Shaping a nanobody against a YmaF family protein

The target is a YmaF family protein from Bacillaceae, or possibly one domain of it: MLIPIGTVKPHHSHRFFARTTLVKGHYHYIEGFTKTVNGNGLDGHVHAFQGITSNQGKHYHRFYSVTGPAIPLGDGGHYHEISDRTYYNYDEPLELLYGGVQYAANERPKHDHQFKGITYEAVGYDPYYERIFS

The starting binder is a nanobody: QVQLQESGGGLVQAGGSLRLSCAASGNVSGILMMGWYRQAPGKERELVAGITHRGRIFYADSVKGRFTISRDNAKNTVYLQMNSLKPEDTAVYYCAVLAIGIRNPDDVEDYWGQGTQVTVSS

Predicted complex (target, then binder):
């Protein structure tokens, strides 16, 4: 019996938390929960995840990525690796938004950060865990 | 909606090679990952190889060094070059696509090909 990927409503997510690389004298944190998927530690499923970094020095970055495939744990649970880079910096609004305020062109140069880590264990229902390992 | 067209596969002697391809069409702008899963009789479906929209590549340990996944972005097509094939590679191979949902970008949808049989005889 198989758990079909994408044919049943997703049941679980994973929390993630990581610090980005230090770039131009600063770093950010990424944290959140992956999109949900109906899968288990044996099927190689992946999760999309997205968010914004912590705000540091009046800017942040967006990220939208995909985890590595499920890695089984000995207790029937699983986790995933994360490894990617953020989008470029989102600074506070330029003159084009409100009030005519303008940042200097090179005050915060265009940059991004890398991040790497693993997720926490699944949160939510894992139907194969109950049927295979219970 | 994303439509998948698979080709390749078939019967091959151990040590031989095959090349699978999968072309995605339709609403392809939200694709996050393309790849291949396989399922042998009596076994769970497992990842073989995947490539993300940013070019990160994953392989199952059992195929590393023998299989190579690549992508032609202009054609939204992923290829799986399978070398040094073994009888244990015998399975139905499914193209899979993970994409941002069309109606709600907070949703993620997966699309599956119909599957193509790969049989490796000893």

The site combines target strand residues, including A48, Y64, V66, S83 and D84, with loop residues K35, L42 to H47, G68 and P69. Numbering runs sequentially along each chain, with no antibody scheme. All structures and binding changes here are computed, and none has been checked by experiment. Each variant is built on, and compared with, the current lead, the best design so far.

What do M33Y, R56I and F58Y do together? Predicted affinity stays about the same, so the starting design remains the current lead. The new tyrosines keep their predecessors' partners, target V46 for position 33 in CDR1 and target G68 and P69 for position 58 in CDR2. Binder I56 loses arginine's hydrogen bond to the target S83 backbone, and the nanobody shifts.

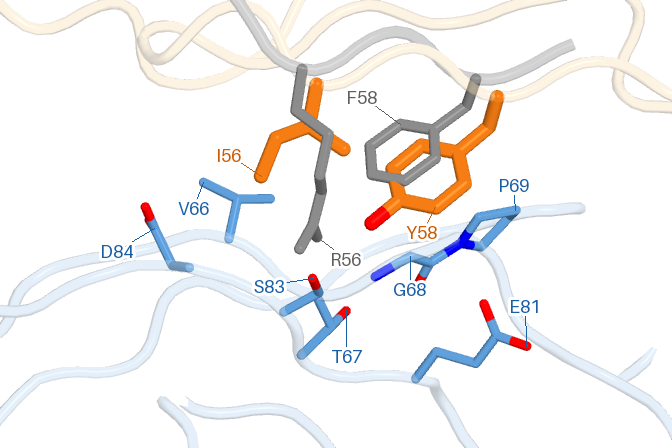
F58Y and R56I are shown near target G68, P69 and S83, with old side chains gray, new ones orange and target residues blue. The close-ups each come from a single predicted structure, whose polar contacts are dashed; the text counts only contacts that most of the models share.

How does the nanobody fare with R54Y, F58T and P105F? It is predicted to bind far worse. The mutations remove binder R54's salt bridge to target D84 and the ring lying against target G68 and P69, while binder P105 had only grazed target Y64. Either loss could matter, but the variant cannot be placed reliably.

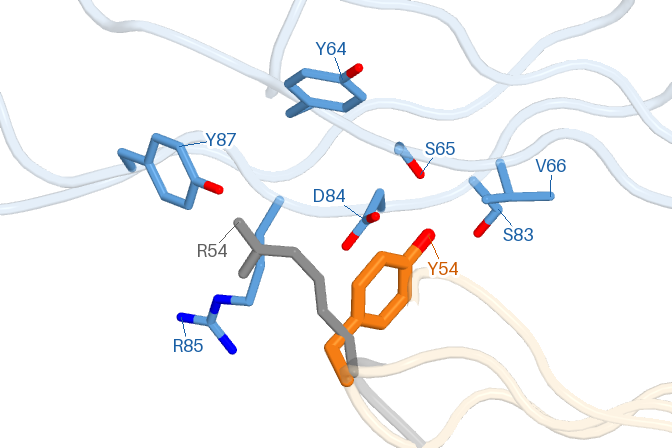
R54Y is overlaid on the earlier pose, near target D84 and Y87.

What follows from L32M and R56S? Predicted affinity decreases. In CDR1, methionine extends leucine's contact with target Y64 to target A48, S65 and V66. Serine keeps the hydrogen bond to the target S83 backbone but loses the packing there, and binder R54 now lies near the like-charged target R85. These costs may outweigh the added contacts.

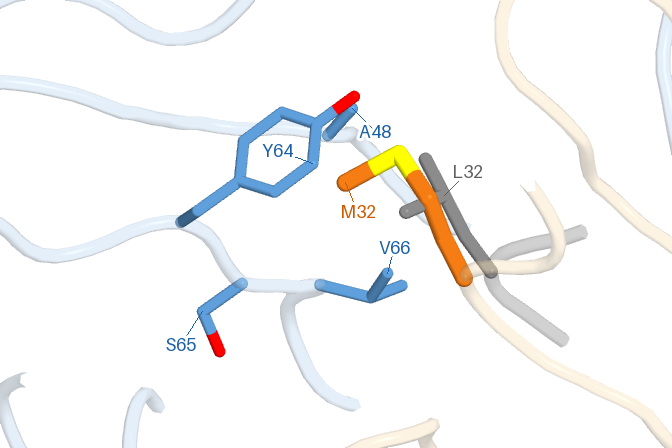
L32M appears beside target A48, Y64, S65 and V66.

What about R54L with D110M? The pair is predicted to impair binding. Leucine in CDR2 still rests on target Y87 but cannot form the salt bridge to target D84, a plausible cause. In CDR3, position 110 goes from having no steady contact to merely brushing target V46.

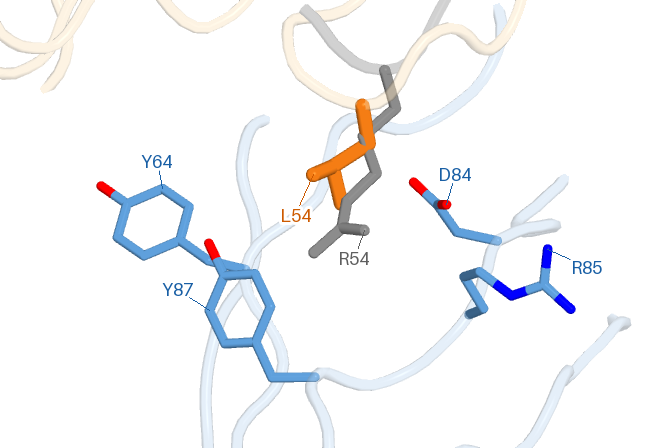
R54L is shown with target D84, R85 and Y87.

How do R54N and G101L compare with the current lead? They are predicted to improve binding, and both are carried forward. Asparagine trades the salt bridge for hydrogen bonds to target D84 and the target S83 backbone, suggesting that a short polar group suits this strand. The pose shifts, moving binder L32 from target Y64 to S65 and V66, and bringing binder T52 against target V66. Position 101 has no steady contact before or after, though replacing glycine could stiffen CDR3, so neither mutation earns sole credit.

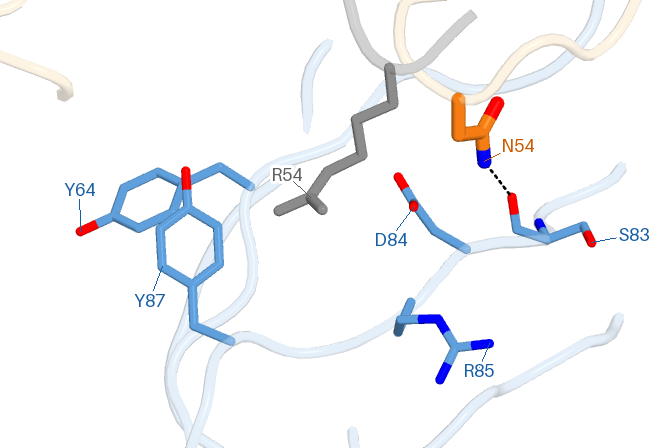
R54N is drawn near target S83, D84 and Y87.

What happens with M33V and R56K? Predicted affinity decreases sharply. In the current lead, M33 lies against target V46, while R56 touches target S83 and forms a salt bridge with target E81. Valine is shorter than methionine and lysine offers fewer hydrogen bonds than arginine, but without a dependable structure the cause stays open.

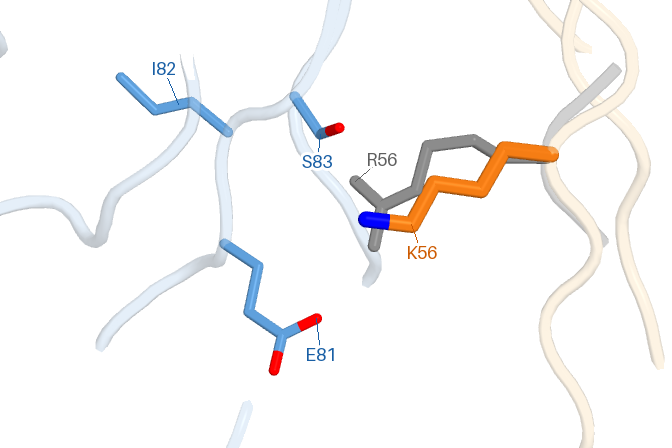
R56K appears with target E81, I82 and S83.

Where do P105I and V108A take the design? This variant is predicted to bind better and becomes the current lead. Binder I105 only skims target Y64, where proline had packed. Position 108 leaves target K35 and A48 to settle against that tyrosine, which now hydrogen-bonds with the backbone of binder residues 106 to 108. Binder L32 also regains contact with it. Together, the mutations may let CDR3 fit more closely around the ring.

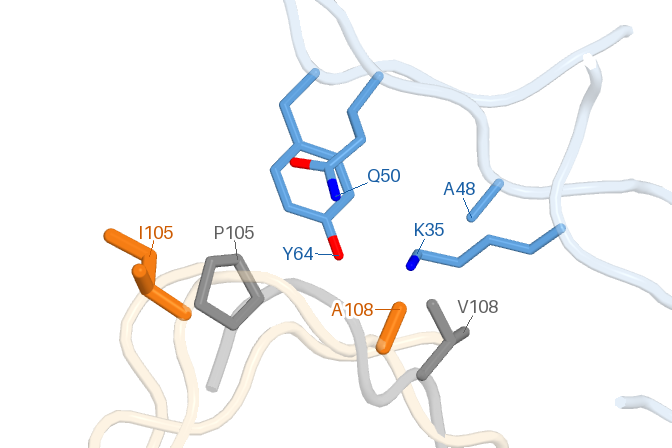
V108A and P105I are shown near target K35, A48, Q50 and Y64.

What do M33Y, R56I and F58Y do on this background? Predicted affinity increases, and all three are kept. Binder Y33 reaches target V66 as well as V46, plausibly covering more nonpolar surface. Binder I56 stays on target S83 without the salt bridge to target E81, and binder Y58 stays on target G68 and P69. The same trio was neutral earlier, so its value appears to depend on the surrounding mutations.

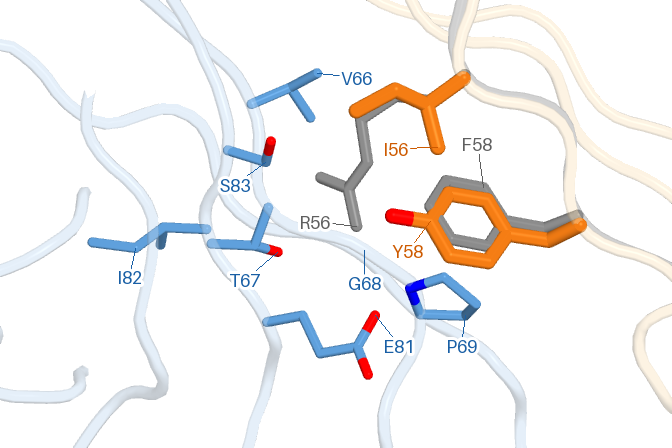
R56I and F58Y are drawn beside target G68, P69, E81 and S83.

What is the effect of Y33P with Y58F? The combination is predicted to impair binding severely, and no trustworthy pose emerges. Phenylalanine at 58 sat against target G68 and P69 in earlier leads, so suspicion falls on proline, which removes the ring from target V46 and V66 and may distort the binder's backbone.

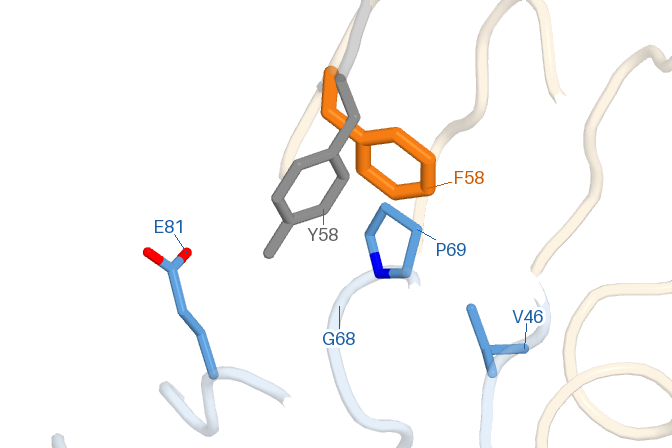
Y58F is overlaid on the earlier pose, near target G68 and P69.

How do I56L and L98K play out? Predicted binding is essentially unchanged, and neither is kept. Leucine at 56 rests on target S83 as isoleucine did. In CDR3, position 98 keeps target A48 and exchanges target V66 for V46 and H47, so lysine's long hydrocarbon stem may stand in for leucine.

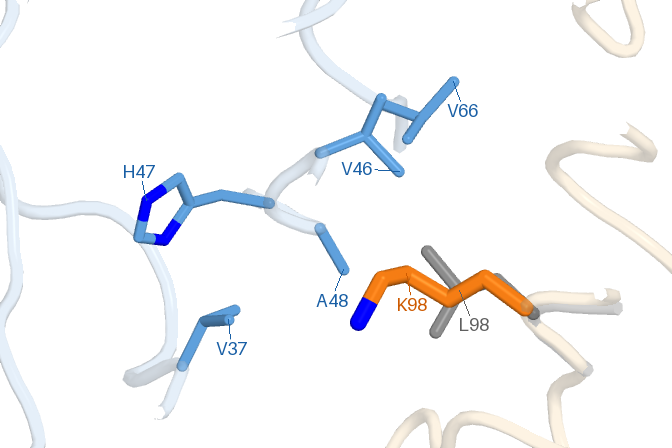
L98K appears among target V46, H47, A48 and V66.

What comes of L32I and Y33R? The variant is predicted to bind much worse, and its placement is uncertain. In the current lead, L32 lies along target Y64 to V66 and Y33 covers target V46 and V66. Branching nearer the backbone at 32, or a charge beside those valines, could spoil the fit.

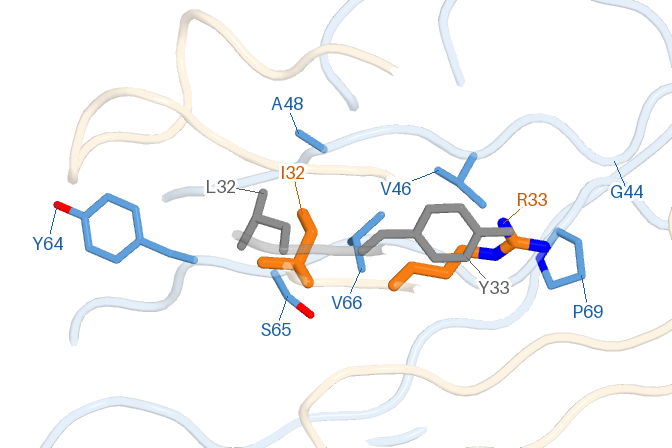
L32I and Y33R are shown with target V46, Y64, S65 and V66.

And Y58V together with D106S? Predicted affinity decreases greatly. Valine keeps target P69 but swaps target G68 for G44, and the backbone hydrogen bond from binder position 106 moves from target K35 to Q50. As the nanobody shifts, its framework residue Y37 loses both packing and a hydrogen bond with target G44. The damage may thus spread beyond the mutated positions.

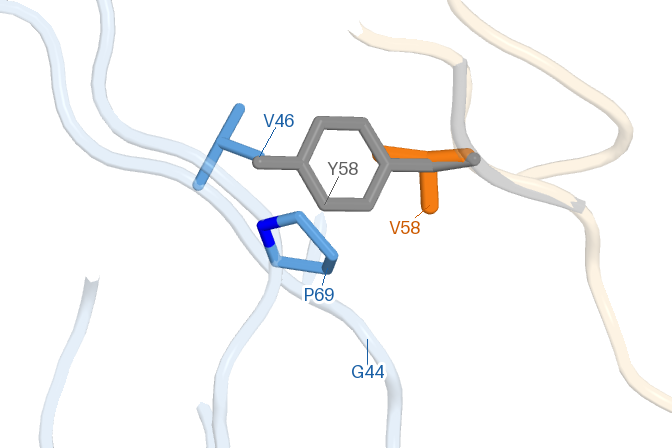
Y58V is shown near target G44, V46 and P69, with the old binder overlaid on the new pose.

What if those positions take Y58T and D106Y? This pair is predicted to impair binding heavily. The new contacts cannot be modelled with confidence. Threonine may cover target G68 and P69 less well than a ring, or a bulky residue at 106 may disturb its backbone bond to target K35.

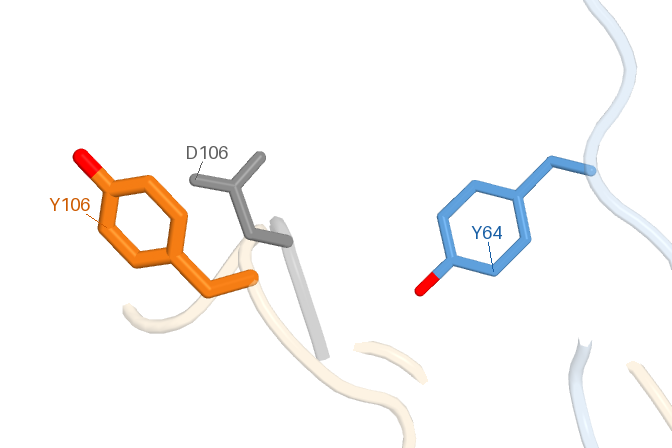
D106Y is overlaid on the earlier pose, beside target Y64.

How does Y33R behave alongside L98F? Predicted affinity decreases steeply, with no reliable pose to inspect. Binder Y33 and L98 had jointly covered target V46, A48 and V66. Charge or extra bulk may fit that nonpolar patch poorly, but the two effects cannot be separated.

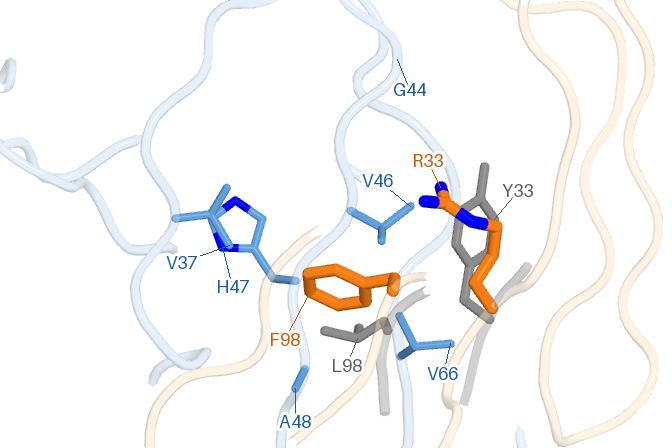
L98F and Y33R are drawn near target V46, A48 and V66.

What do two tryptophans, Y58W and L98W, bring? The nanobody is predicted to bind far worse. Binder W58 keeps target G68 and P69 and adds target T67 and E81. Yet binder W98 hardly reaches target A48, and both it and binder T52 lose target V66. The larger rings may prevent close seating on the patch.

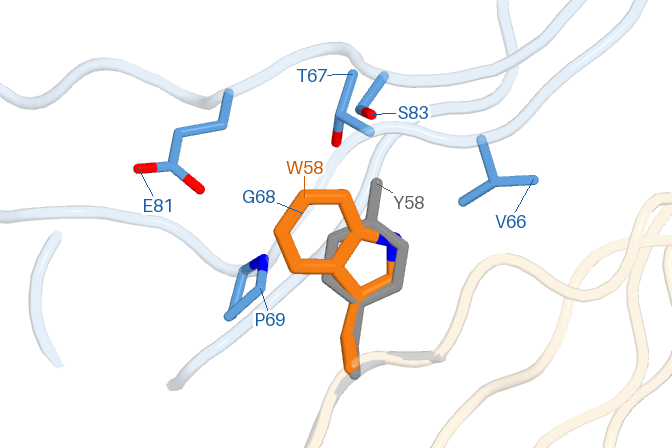
Y58W is shown near target T67, G68, P69 and E81, with the old binder overlaid on the new pose.

What results from L32W, L98A and D107G? They are predicted to impair binding strongly. Binder W32 retains leucine's partners, target Y64 to V66, and position 107 remains marginal. Binder A98, however, gives up target A48 and V66, probably because it is too short. Binder N54 also stops packing against target D84, binder I100 leaves target Y64, and binder D106 loses its bond to target K35.

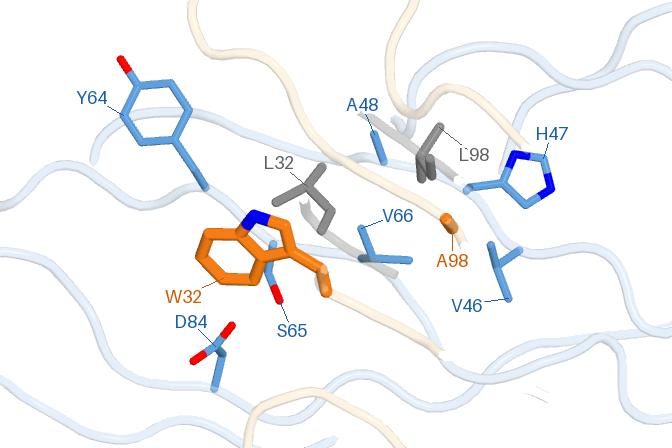
L32W and L98A appear with target V46, A48, Y64 and V66.

The best design overall carries M33Y, R54N, R56I, F58Y, G101L, P105I and V108A, and is predicted to bind far better than the start, with a confidently modelled interface. Its sequence is: QVQLQESGGGLVQAGGSLRLSCAASGNVSGILYMGWYRQAPGKERELVAGITHNGIIYYADSVKGRFTISRDNAKNTVYLQMNSLKPEDTAVYYCAVLAILIRNIDDAEDYWGQGTQVTVSS

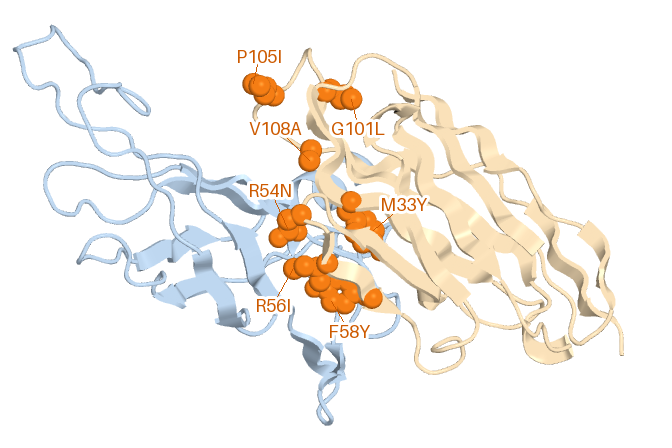
The whole final complex shows the target in pale blue, the binder in pale orange and side chains that differ from the start as orange spheres.

For this target, the predictions favor covering its V46, A48, Y64 and V66 with well-fitted hydrophobic side chains: binder L32, Y33, L98 and I100. Lysine also appears tolerated at binder position 98. They favor tyrosine or phenylalanine at binder position 58 against target G68 and P69, with framework Y37 holding the target G44 backbone.

At target S83 and D84, the favored design offers hydrogen bonds from binder H53 and N54, with isoleucine or leucine at 56, and needs no salt bridge there. In CDR3, it pairs I105 with a small A108 and keeps D106's backbone bond to target K35.

The predictions argue against proline, valine or arginine at binder position 33, leucine or tyrosine at 54, small side chains or tryptophan at 58, and alanine or aromatic rings at 98. Each was tried alongside other mutations, so these cautions are inferences from combinations.